Substitutions in a nanobody against a Sphingomonadales DUF86 domain-containing protein

Target sequence: MTAPETAILQALDSSAATIAVGVQETLDLLGPPPASPAAFDALDRVQRTAATALLKRIEQQQDILARMFRTALIADGVDIAPMTARDIANRMEKLGVIPDAAGWSALVRLRNRLAHEYPLNPHQQHQRLLDAIAAAPLLDAIHSSLADFLRRQALLPVKG

Starting nanobody (VHH) sequence: QVQLVESGGGLVQPGGSLRLSCAASGFTLSGSTTAWFRQAPGKEREGVSWLFASGSLTTYVDSVKDRFTISRHNANNTVYLQMNMLKPEDTAIYYCAARNPFGRLSKESGWDYWGQGTQVTVSS

This is the structural model for those sequences.
Amino acid sequence: MTAPETAILQALDSSAATIAVGVQETLDLLGPPPASPAAFDALDRVQRTAATALLKRIEQQQDILARMFRTALIADGVDIAPMTARDIANRMEKLGVIPDAAGWSALVRLRNRLAHEYPLNPHQQHQRLLDAIAAAPLLDAIHSSLADFLRRQALLPVKG
Amino acid sequence: QVQLVESGGGLVQPGGSLRLSCAASGFTLSGSTTAWFRQAPGKEREGVSWLFASGSLTTYVDSVKDRFTISRHNANNTVYLQMNMLKPEDTAIYYCAARNPFGRLSKESGWDYWGQGTQVTVSS
Repeated sequence: MTAPETAILQALDSSAATIAVGVQETLDLLGPPPASPAAFDALDRVQRTAATALLKRIEQQQDILARMFRTALIADGVDIAPMTARDIANRMEKLGVIPDAAGWSALVRLRNRLAHEYPLNPHQQHQRLLDAIAAAPLLDAIHSSLADFLRRQALLPVKG
Repeated sequence: QVQLVESGGGLVQPGGSLRLSCAASGFTLSGSTTAWFRQAPGKEREGVSWLFASGSLTTYVDSVKDRFTISRHNANNTVYLQMNMLKPEDTAIYYCAARNPFGRLSKESGWDYWGQGTQVTVSS
């Protein structure tokens, strides 16, 4: 039993849950996804603020889940130092935490675009928003699956 | 009625190429996340490639990277998988799948729509 990993996983799970509530709130404020760059440009102030918040929350949620993957493997005694992100994703698929590693890789690539790319025009901003909206249910499902897995491993407390 | 119909499978020699098509009806693929999966005999179904909602972001499983290309043609509501440099280990039934672009947040990680599958056989 490794007390530090258990405490870390509990904190990350709590943070993921908080971010998921925020994602749902921003989706509610945003409304239907804008169908075009022109529709994106026409968003009102509340919707534009929600879109910006959504992008950040998607980035944060992906980061948290990636940390939870690594921390779970460390708790199981796996040496993760030589493992690539793809190796970790393959392991999570084998454990049944994610349905497929390619889908997780898509979320990693999105996260990297959100963190590193500065959108230069409404077309790019619209593309980023569409992908963030589509990512939200995927991240929520993965978080739920991961939390269930961690409870079965006694790394998270059972739901009260 | 939503339908995904795969086509383009067949028998091909190692090193050959095939292009799989997945035609959607009953909903529009633009703005939808789509993927190709495959299932080899005696193996579990695995994800092969993803095309994210905007169409500008793609990923691939390591075993097909640089050999397979996923794409979407919105005008004909079809997703493609171009498969080059085929190997015997690529032999499988290939399925396309899509998520509902208007779906609400869910605790399930499943796909909303699946095709019937198309057989790809790579042998000499």

The site is mostly helical. The binder's CDR2 lies across target residues Ala102 to Arg113 and Gln127 to Leu138, where alanines and leucines sit beside the charged Arg109, Arg113 and Asp131. CDR3 reaches toward the target's Gln24, Pro137 and Ser144. Numbering is sequential along each chain and follows no antibody scheme. All structures and binding outcomes here are computed predictions, not laboratory measurements.

Trial 1 makes Ala53Lys in CDR2 of the starting design, and predicted affinity falls steeply. The alanine rests against the target's Leu130, with its backbone hydrogen bonded to Asp131. The lysine variant cannot be placed reliably on the target. A positive charge near Asp131 might look attractive, but there is probably too little room for so long a side chain. The starting design remains the running best.

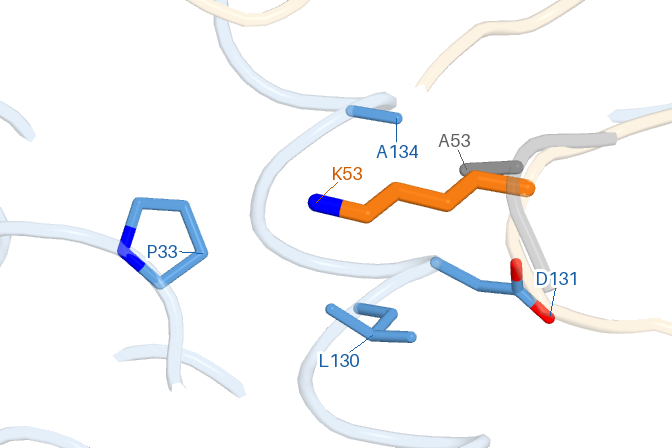
Ala53Lys, overlaid on the earlier pose near target Leu130, Asp131 and Ala134, with the old side chain gray, the new one orange and target residues blue. Only one of the repeated predictions is pictured each time, with dashes for its possible hydrogen bonds; the text counts only contacts that most of the models share.

Trial 2 combines Thr33Ile/Ser56Thr/Phe102Val and is predicted to be tolerated, with no clear gain. In CDR1, Thr33 only grazes the target's Ala134, whereas isoleucine settles against Ala134 and Leu138. Thr56 keeps the serine's hydrogen bonds to target Arg113 and also meets Gln127. Binder position 102, in CDR3, makes no lasting contact either way. Contacts with target Leu110, Arg109 and Gln24 are lost elsewhere, perhaps offsetting the gains. The set is not kept.

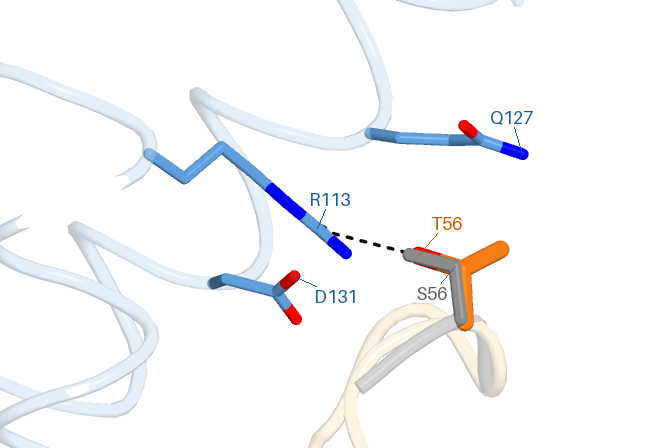
Ser56Thr beside target Arg113, Gln127 and Asp131.

With Gly31Leu/Ala53Pro/Ser56Thr in trial 3, predicted affinity rises. Leu31 gives CDR1 a contact with the target's loop residue Ala35 that glycine lacked. Pro53 gives up the backbone hydrogen bond to Asp131 but fits against target Leu130, Asp131 and Ala134, and Thr56 preserves the bonds to Arg113. The binder's Phe102 picks up target Pro32, while Trp50, Phe52 and Thr59 lose some packing. Added nonpolar contact may explain the gain, though this trial cannot apportion credit. All three substitutions enter the running best.

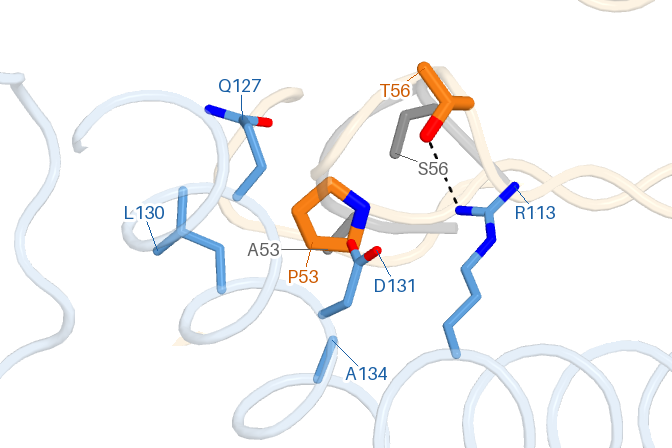
Ala53Pro and Ser56Thr with target Arg113, Gln127, Leu130, Asp131 and Ala134.

Trial 4, Thr58Ile, leaves predicted affinity about level. This CDR2 residue hydrogen bonds to the target's Arg109 through its backbone, which isoleucine does just as threonine did. The hydroxyl therefore seems dispensable, but replacing it gains nothing, and Thr58 stays.

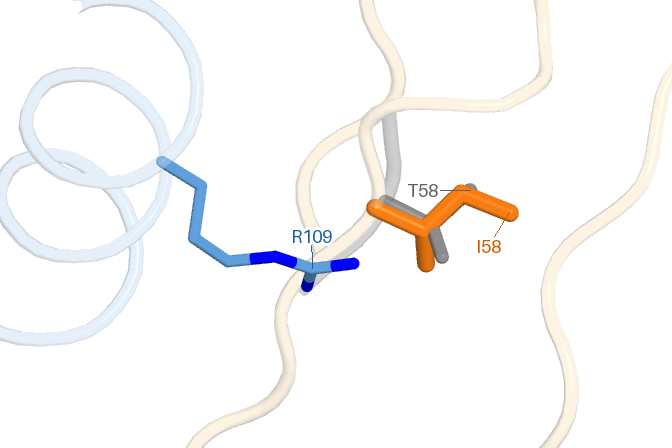
Thr58Ile next to target Arg109.

Trial 5, Ser54Asn/Thr56Leu/Thr58Tyr, is predicted to be severely damaging. In the running best, Ser54 hydrogen bonds to target Asp131, Thr56 to Arg113 and the backbone of Thr58 to Arg109. The variant has no dependable bound arrangement. Replacing these small hydroxyl residues with larger ones plausibly disrupts the polar network of CDR2, but no single substitution can be blamed. The set is dropped.

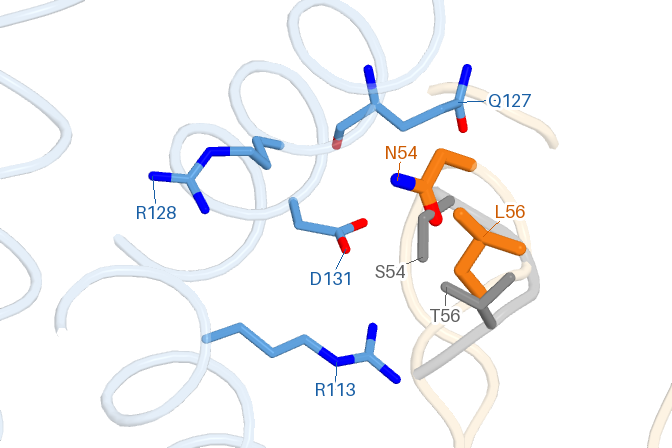
Ser54Asn and Thr56Leu, overlaid on the earlier pose near target Arg113, Gln127, Arg128 and Asp131.

Predicted affinity falls in trial 6, which makes Leu57Val. The CDR2 leucine lies against the target's Arg109, Leu110 and Arg113, where the arginine stems can offer nonpolar surface. Valine still meets Arg109 and Leu110 but no longer reaches Arg113, so it is probably too short to fill the space. Leu57 is retained.

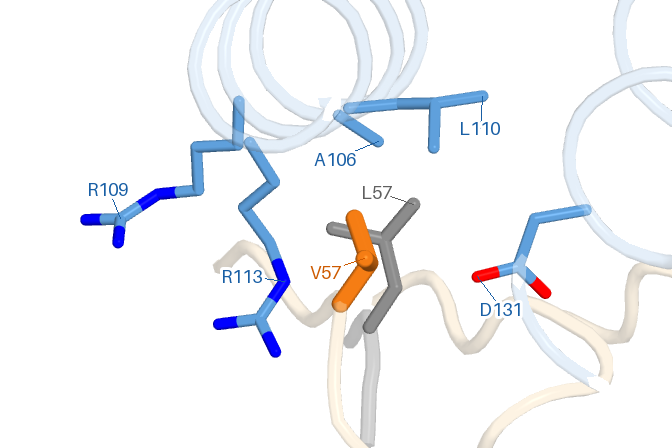
Leu57Val among target Ala106, Arg109, Leu110 and Arg113.

Trial 7 introduces Leu31Phe/Thr59Ile/Ser106Phe, and the predicted loss of affinity is large. Beforehand, Leu31 touches target Ala35, while Thr59 hydrogen bonds to the backbone of target Ala102 and rests on Ala102 and Ala106. The binder's Ser106 skims Asp140 and Ala141. No trustworthy complex emerges for the variant. Isoleucine cannot supply the threonine's hydroxyl, and either phenylalanine could crowd the interface, so the cause is unresolved. None is carried forward.

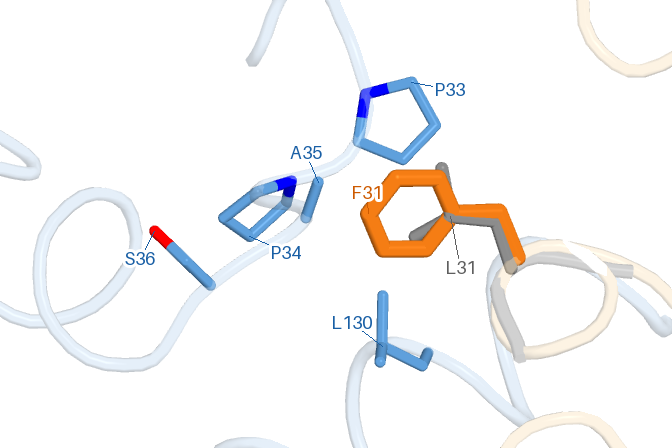
Leu31Phe, overlaid on the earlier pose near target Pro33, Pro34, Ala35 and Leu130.

Pro53Arg/Ser54Asn/Ser109Gly, in trial 8, is predicted to be heavily damaging. It replaces the proline fitted against target Leu130, Asp131 and Ala134, the serine bonded to Asp131, and a CDR3 serine that only brushes Ala141. The variant's position on the target is uncertain. Arginine at 53 recalls the lysine of trial 1, and Ser54Asn also appeared in trial 5, so crowding around Asp131 is a reasonable suspicion. The running best is unchanged.

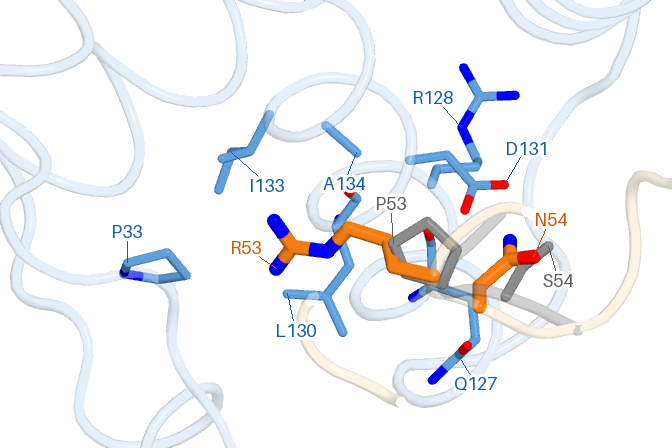
Pro53Arg and Ser54Asn, overlaid on the earlier pose near target Gln127, Leu130, Asp131 and Ala134.

Trial 9 makes Gly103Lys in the binder's CDR3 and is predicted to be advantageous. Neither glycine nor lysine holds a steady contact with the target, so the contacts do not explain the gain. Replacing a flexible glycine might restrict the loop usefully, but that is conjecture. Lys103 joins the running best.

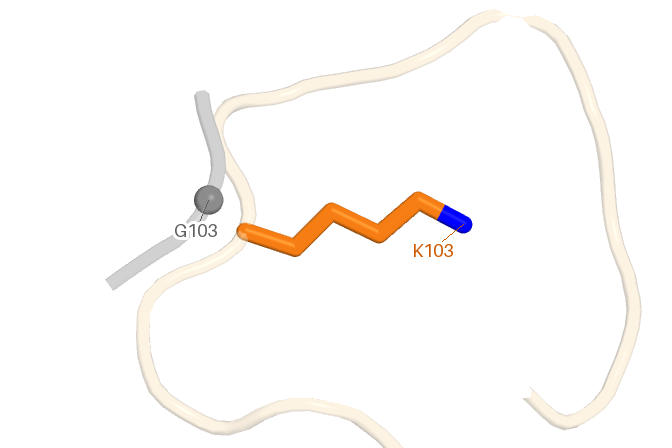
Gly103Lys, with no target residue near enough to be drawn.

In trial 10, Pro101Thr lowers predicted affinity. The CDR3 proline has only a glancing contact with target Pro33, and threonine instead meets Ile133. Farther along the loop, the binder's Arg104 loses its salt bridge to target Asp28, and Leu105 leaves Gln24 and Leu27. This suggests that the proline matters chiefly for loop shape, and it is kept.

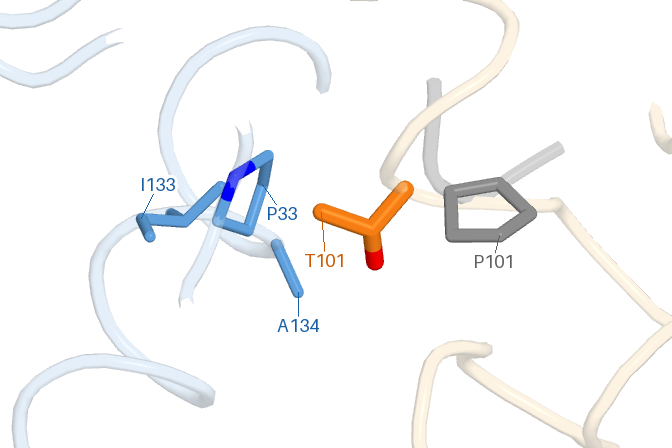
Pro101Thr near target Pro33, Ile133 and Ala134.

Trial 11 makes Leu57Phe, and predicted affinity falls sharply. The ring touches the same target residues as leucine: Arg109, Leu110 and Arg113. The binder's Phe52 gains Leu110 and Lys107 gains a backbone hydrogen bond to Ser144, but Thr56 loses its backbone bond to Arg113. The bulkier ring may displace CDR2, although the contacts hardly account for so large a drop. Taken with the valine result, leucine seems the best-fitting size, and it stays.

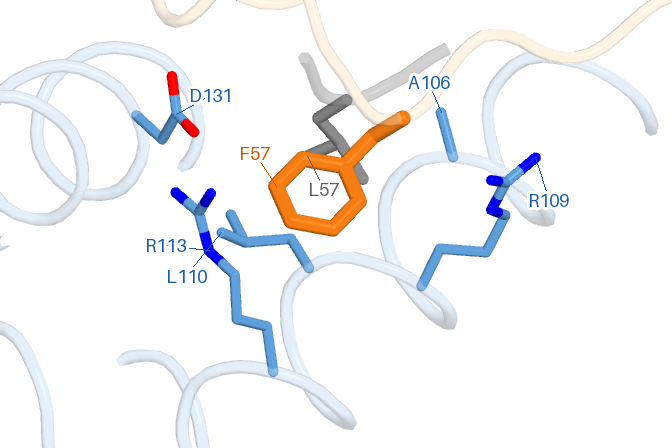
Leu57Phe among target Ala106, Arg109, Leu110 and Arg113.

Trial 12, Arg104Ser, is predicted to be damaging. The CDR3 arginine forms a salt bridge with the target's Asp28, whereas the short, neutral serine manages only a faint contact with Gln24. Losing the charge pair is the likely cost, and Arg104 is retained.

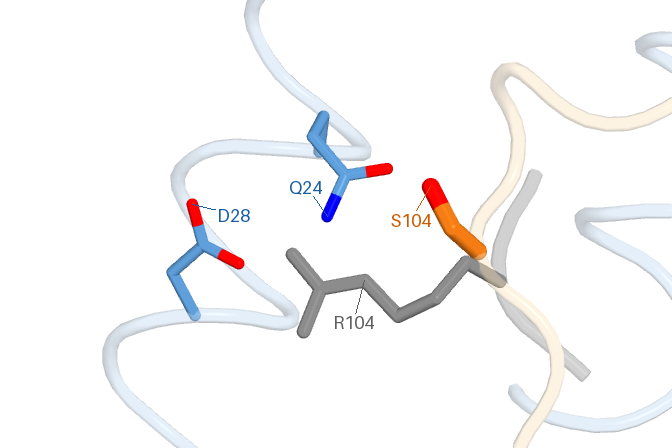
Arg104Ser near target Gln24 and Asp28.

Ser54Ile, in trial 13, brings a steep fall in predicted affinity. The serine lies against target Gln127, bonds through its backbone to Gln127 and Asp131, and also bonds to Asp131 through its side chain. With isoleucine, no credible binding geometry is found. A branched hydrocarbon would remove the hydroxyl and crowd the carboxylate. Both sets containing Asn54 also fared badly, consistent with a need for a residue that is small as well as polar. Ser54 stays.

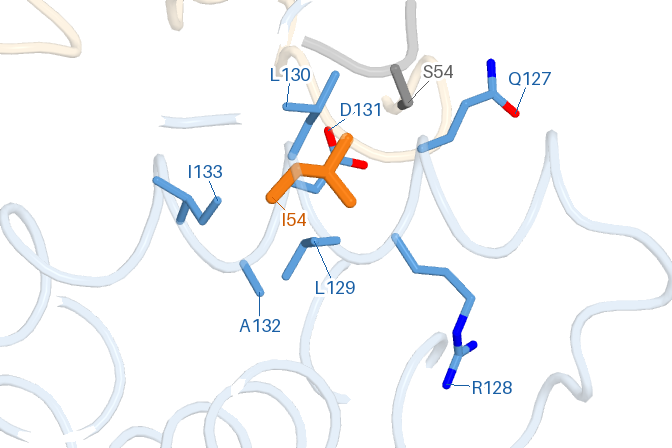
Ser54Ile, overlaid on the earlier pose near target Gln127, Leu130 and Asp131.

Trial 14 makes Thr33Ile alone, and predicted affinity rises. Threonine only skims the target's Ala134 and Leu138, while isoleucine sits firmly against Ala134, a nonpolar surface that probably suits it better than a hydroxyl. The binder's Thr59 gains target Ser105, and Phe52 loses Ala135. The same substitution was in the neutral set of trial 2, where its companions or the different background may have masked a benefit. Ile33 enters the running best.

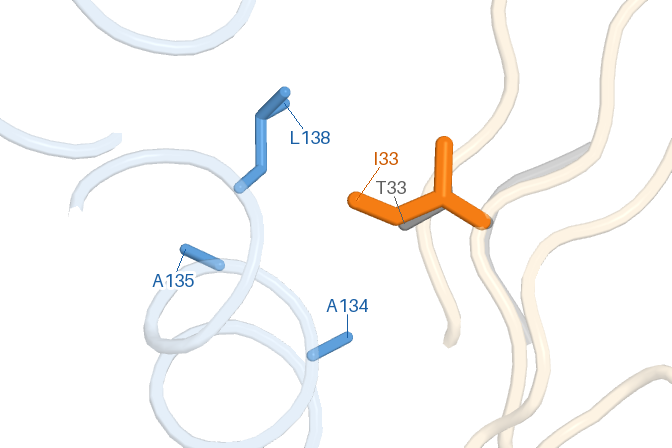
Thr33Ile beside target Ala134, Ala135 and Leu138.

Trial 15 combines Phe52Tyr/Pro101Asn/Ser106His and is predicted to be damaging. In CDR2, Tyr52 keeps target Ala106 and Asp131 but loses Leu107. Asn101 meets Ala134 in place of the proline's light touch on Pro33. His106 lacks the serine's backbone hydrogen bonds to target Asp140 and Ala141, and only grazes Pro137 and Asp140. The binder's Trp50 also loses its bond to target Asp100 and its contact with Leu138, and Thr59 leaves Ser105. Any of the three substitutions could be responsible, and none is kept.

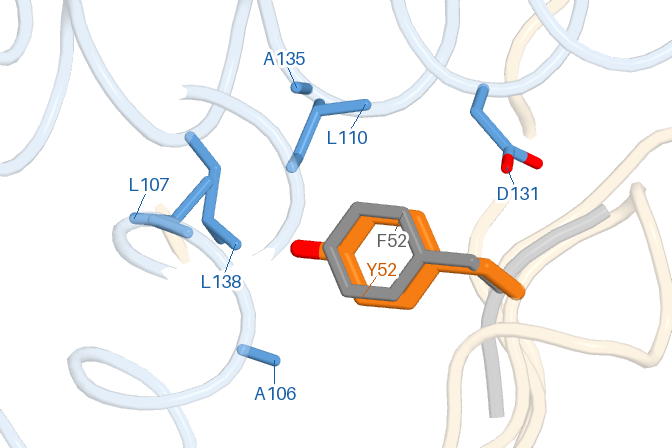
Phe52Tyr among target Ala106, Leu107, Leu110, Asp131 and Leu138.

Trial 16 makes Pro101Thr again, now with Ile33 present, and predicted affinity falls. Threonine contacts target Ala134 this time, but the binder's Ser106 loses its backbone bond to Asp140, and framework Lys65 comes close to the like-charged target Arg109. As in trial 10, a local gain accompanies a loss elsewhere in CDR3, supporting a structural role for Pro101, which stays.

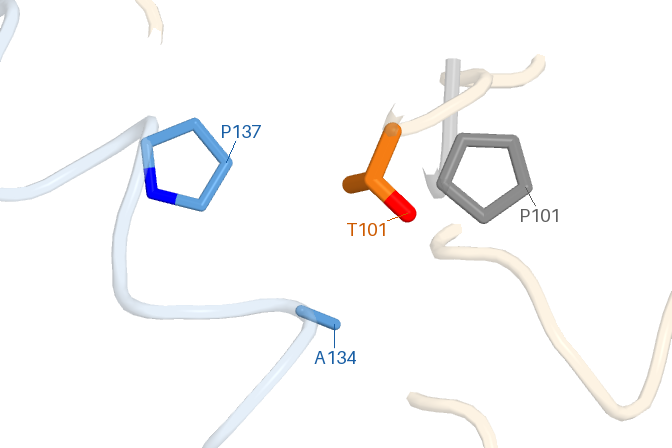
Pro101Thr near target Ala134 and Pro137.

Trial 17, the reversion Pro53Ala, is predicted to be strongly damaging. Alanine regains the backbone hydrogen bond to target Asp131 and still touches Leu130, but it loses the proline's close fit against Asp131 and Ala134. The binder's Leu31 also leaves Leu130. The compact, rigid ring appears to be worth more than that hydrogen bond, which suggests that it contributed to the gain in trial 3. Pro53 is retained.

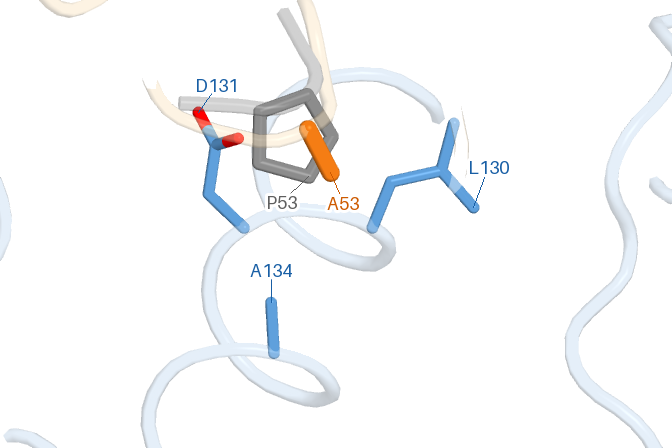
Pro53Ala against target Leu130, Asp131 and Ala134.

Trial 18 makes Asn100Lys in the binder's CDR3 and is predicted to be tolerated, with affinity essentially unchanged. Neither side chain engages the target consistently. The binder's Lys103 gains a contact with target Pro137 without evident benefit, and the substitution is not adopted.

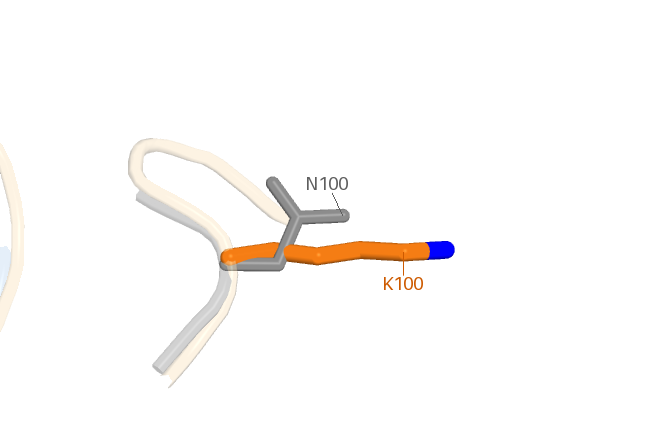
Asn100Lys, with no target residue close enough to be shown.

The best design overall is that of trial 14, carrying Gly31Leu/Thr33Ile/Ala53Pro/Ser56Thr/Gly103Lys. Its predicted affinity is far above that of the start, and its interface is modelled with confidence.

Final sequence: QVQLVESGGGLVQPGGSLRLSCAASGFTLSLSITAWFRQAPGKEREGVSWLFPSGTLTTYVDSVKDRFTISRHNANNTVYLQMNMLKPEDTAIYYCAARNPFKRLSKESGWDYWGQGTQVTVSS

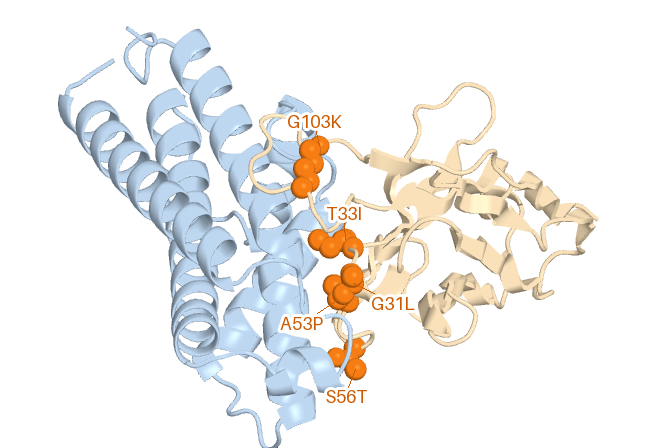
The final complex, with the target pale blue, the binder pale orange and side chains that differ from the start as orange spheres.

Against this target, the predictions favor a closely fitted CDR2. They favor proline at binder position 53 against target Leu130, Asp131 and Ala134, serine at 54 to bond with Asp131, and leucine at 57 to span Arg109, Leu110 and Arg113. Serine or threonine at 56 bonds to Arg113, while 58 works through its backbone and accepts isoleucine. The binder's Trp50, Phe52 and Thr59 cover the target's Asp100 to Leu107 stretch, and framework Asp62 pairs with Arg86, though none of these was varied alone.

In CDR1, the predictions favor isoleucine at 33 against target Ala134, and Leu31, never isolated, adds nonpolar contact with Ala35 and Leu130. In CDR3, they favor Pro101, apparently for shape, Lys103 for reasons that remain unclear, and Arg104, although its salt bridge to Asp28 is not among the final model's contacts. They disfavor long basic side chains at 53, added bulk at 54, a shorter or aromatic residue at 57, and trading either Pro53 or Pro101 for a new local contact.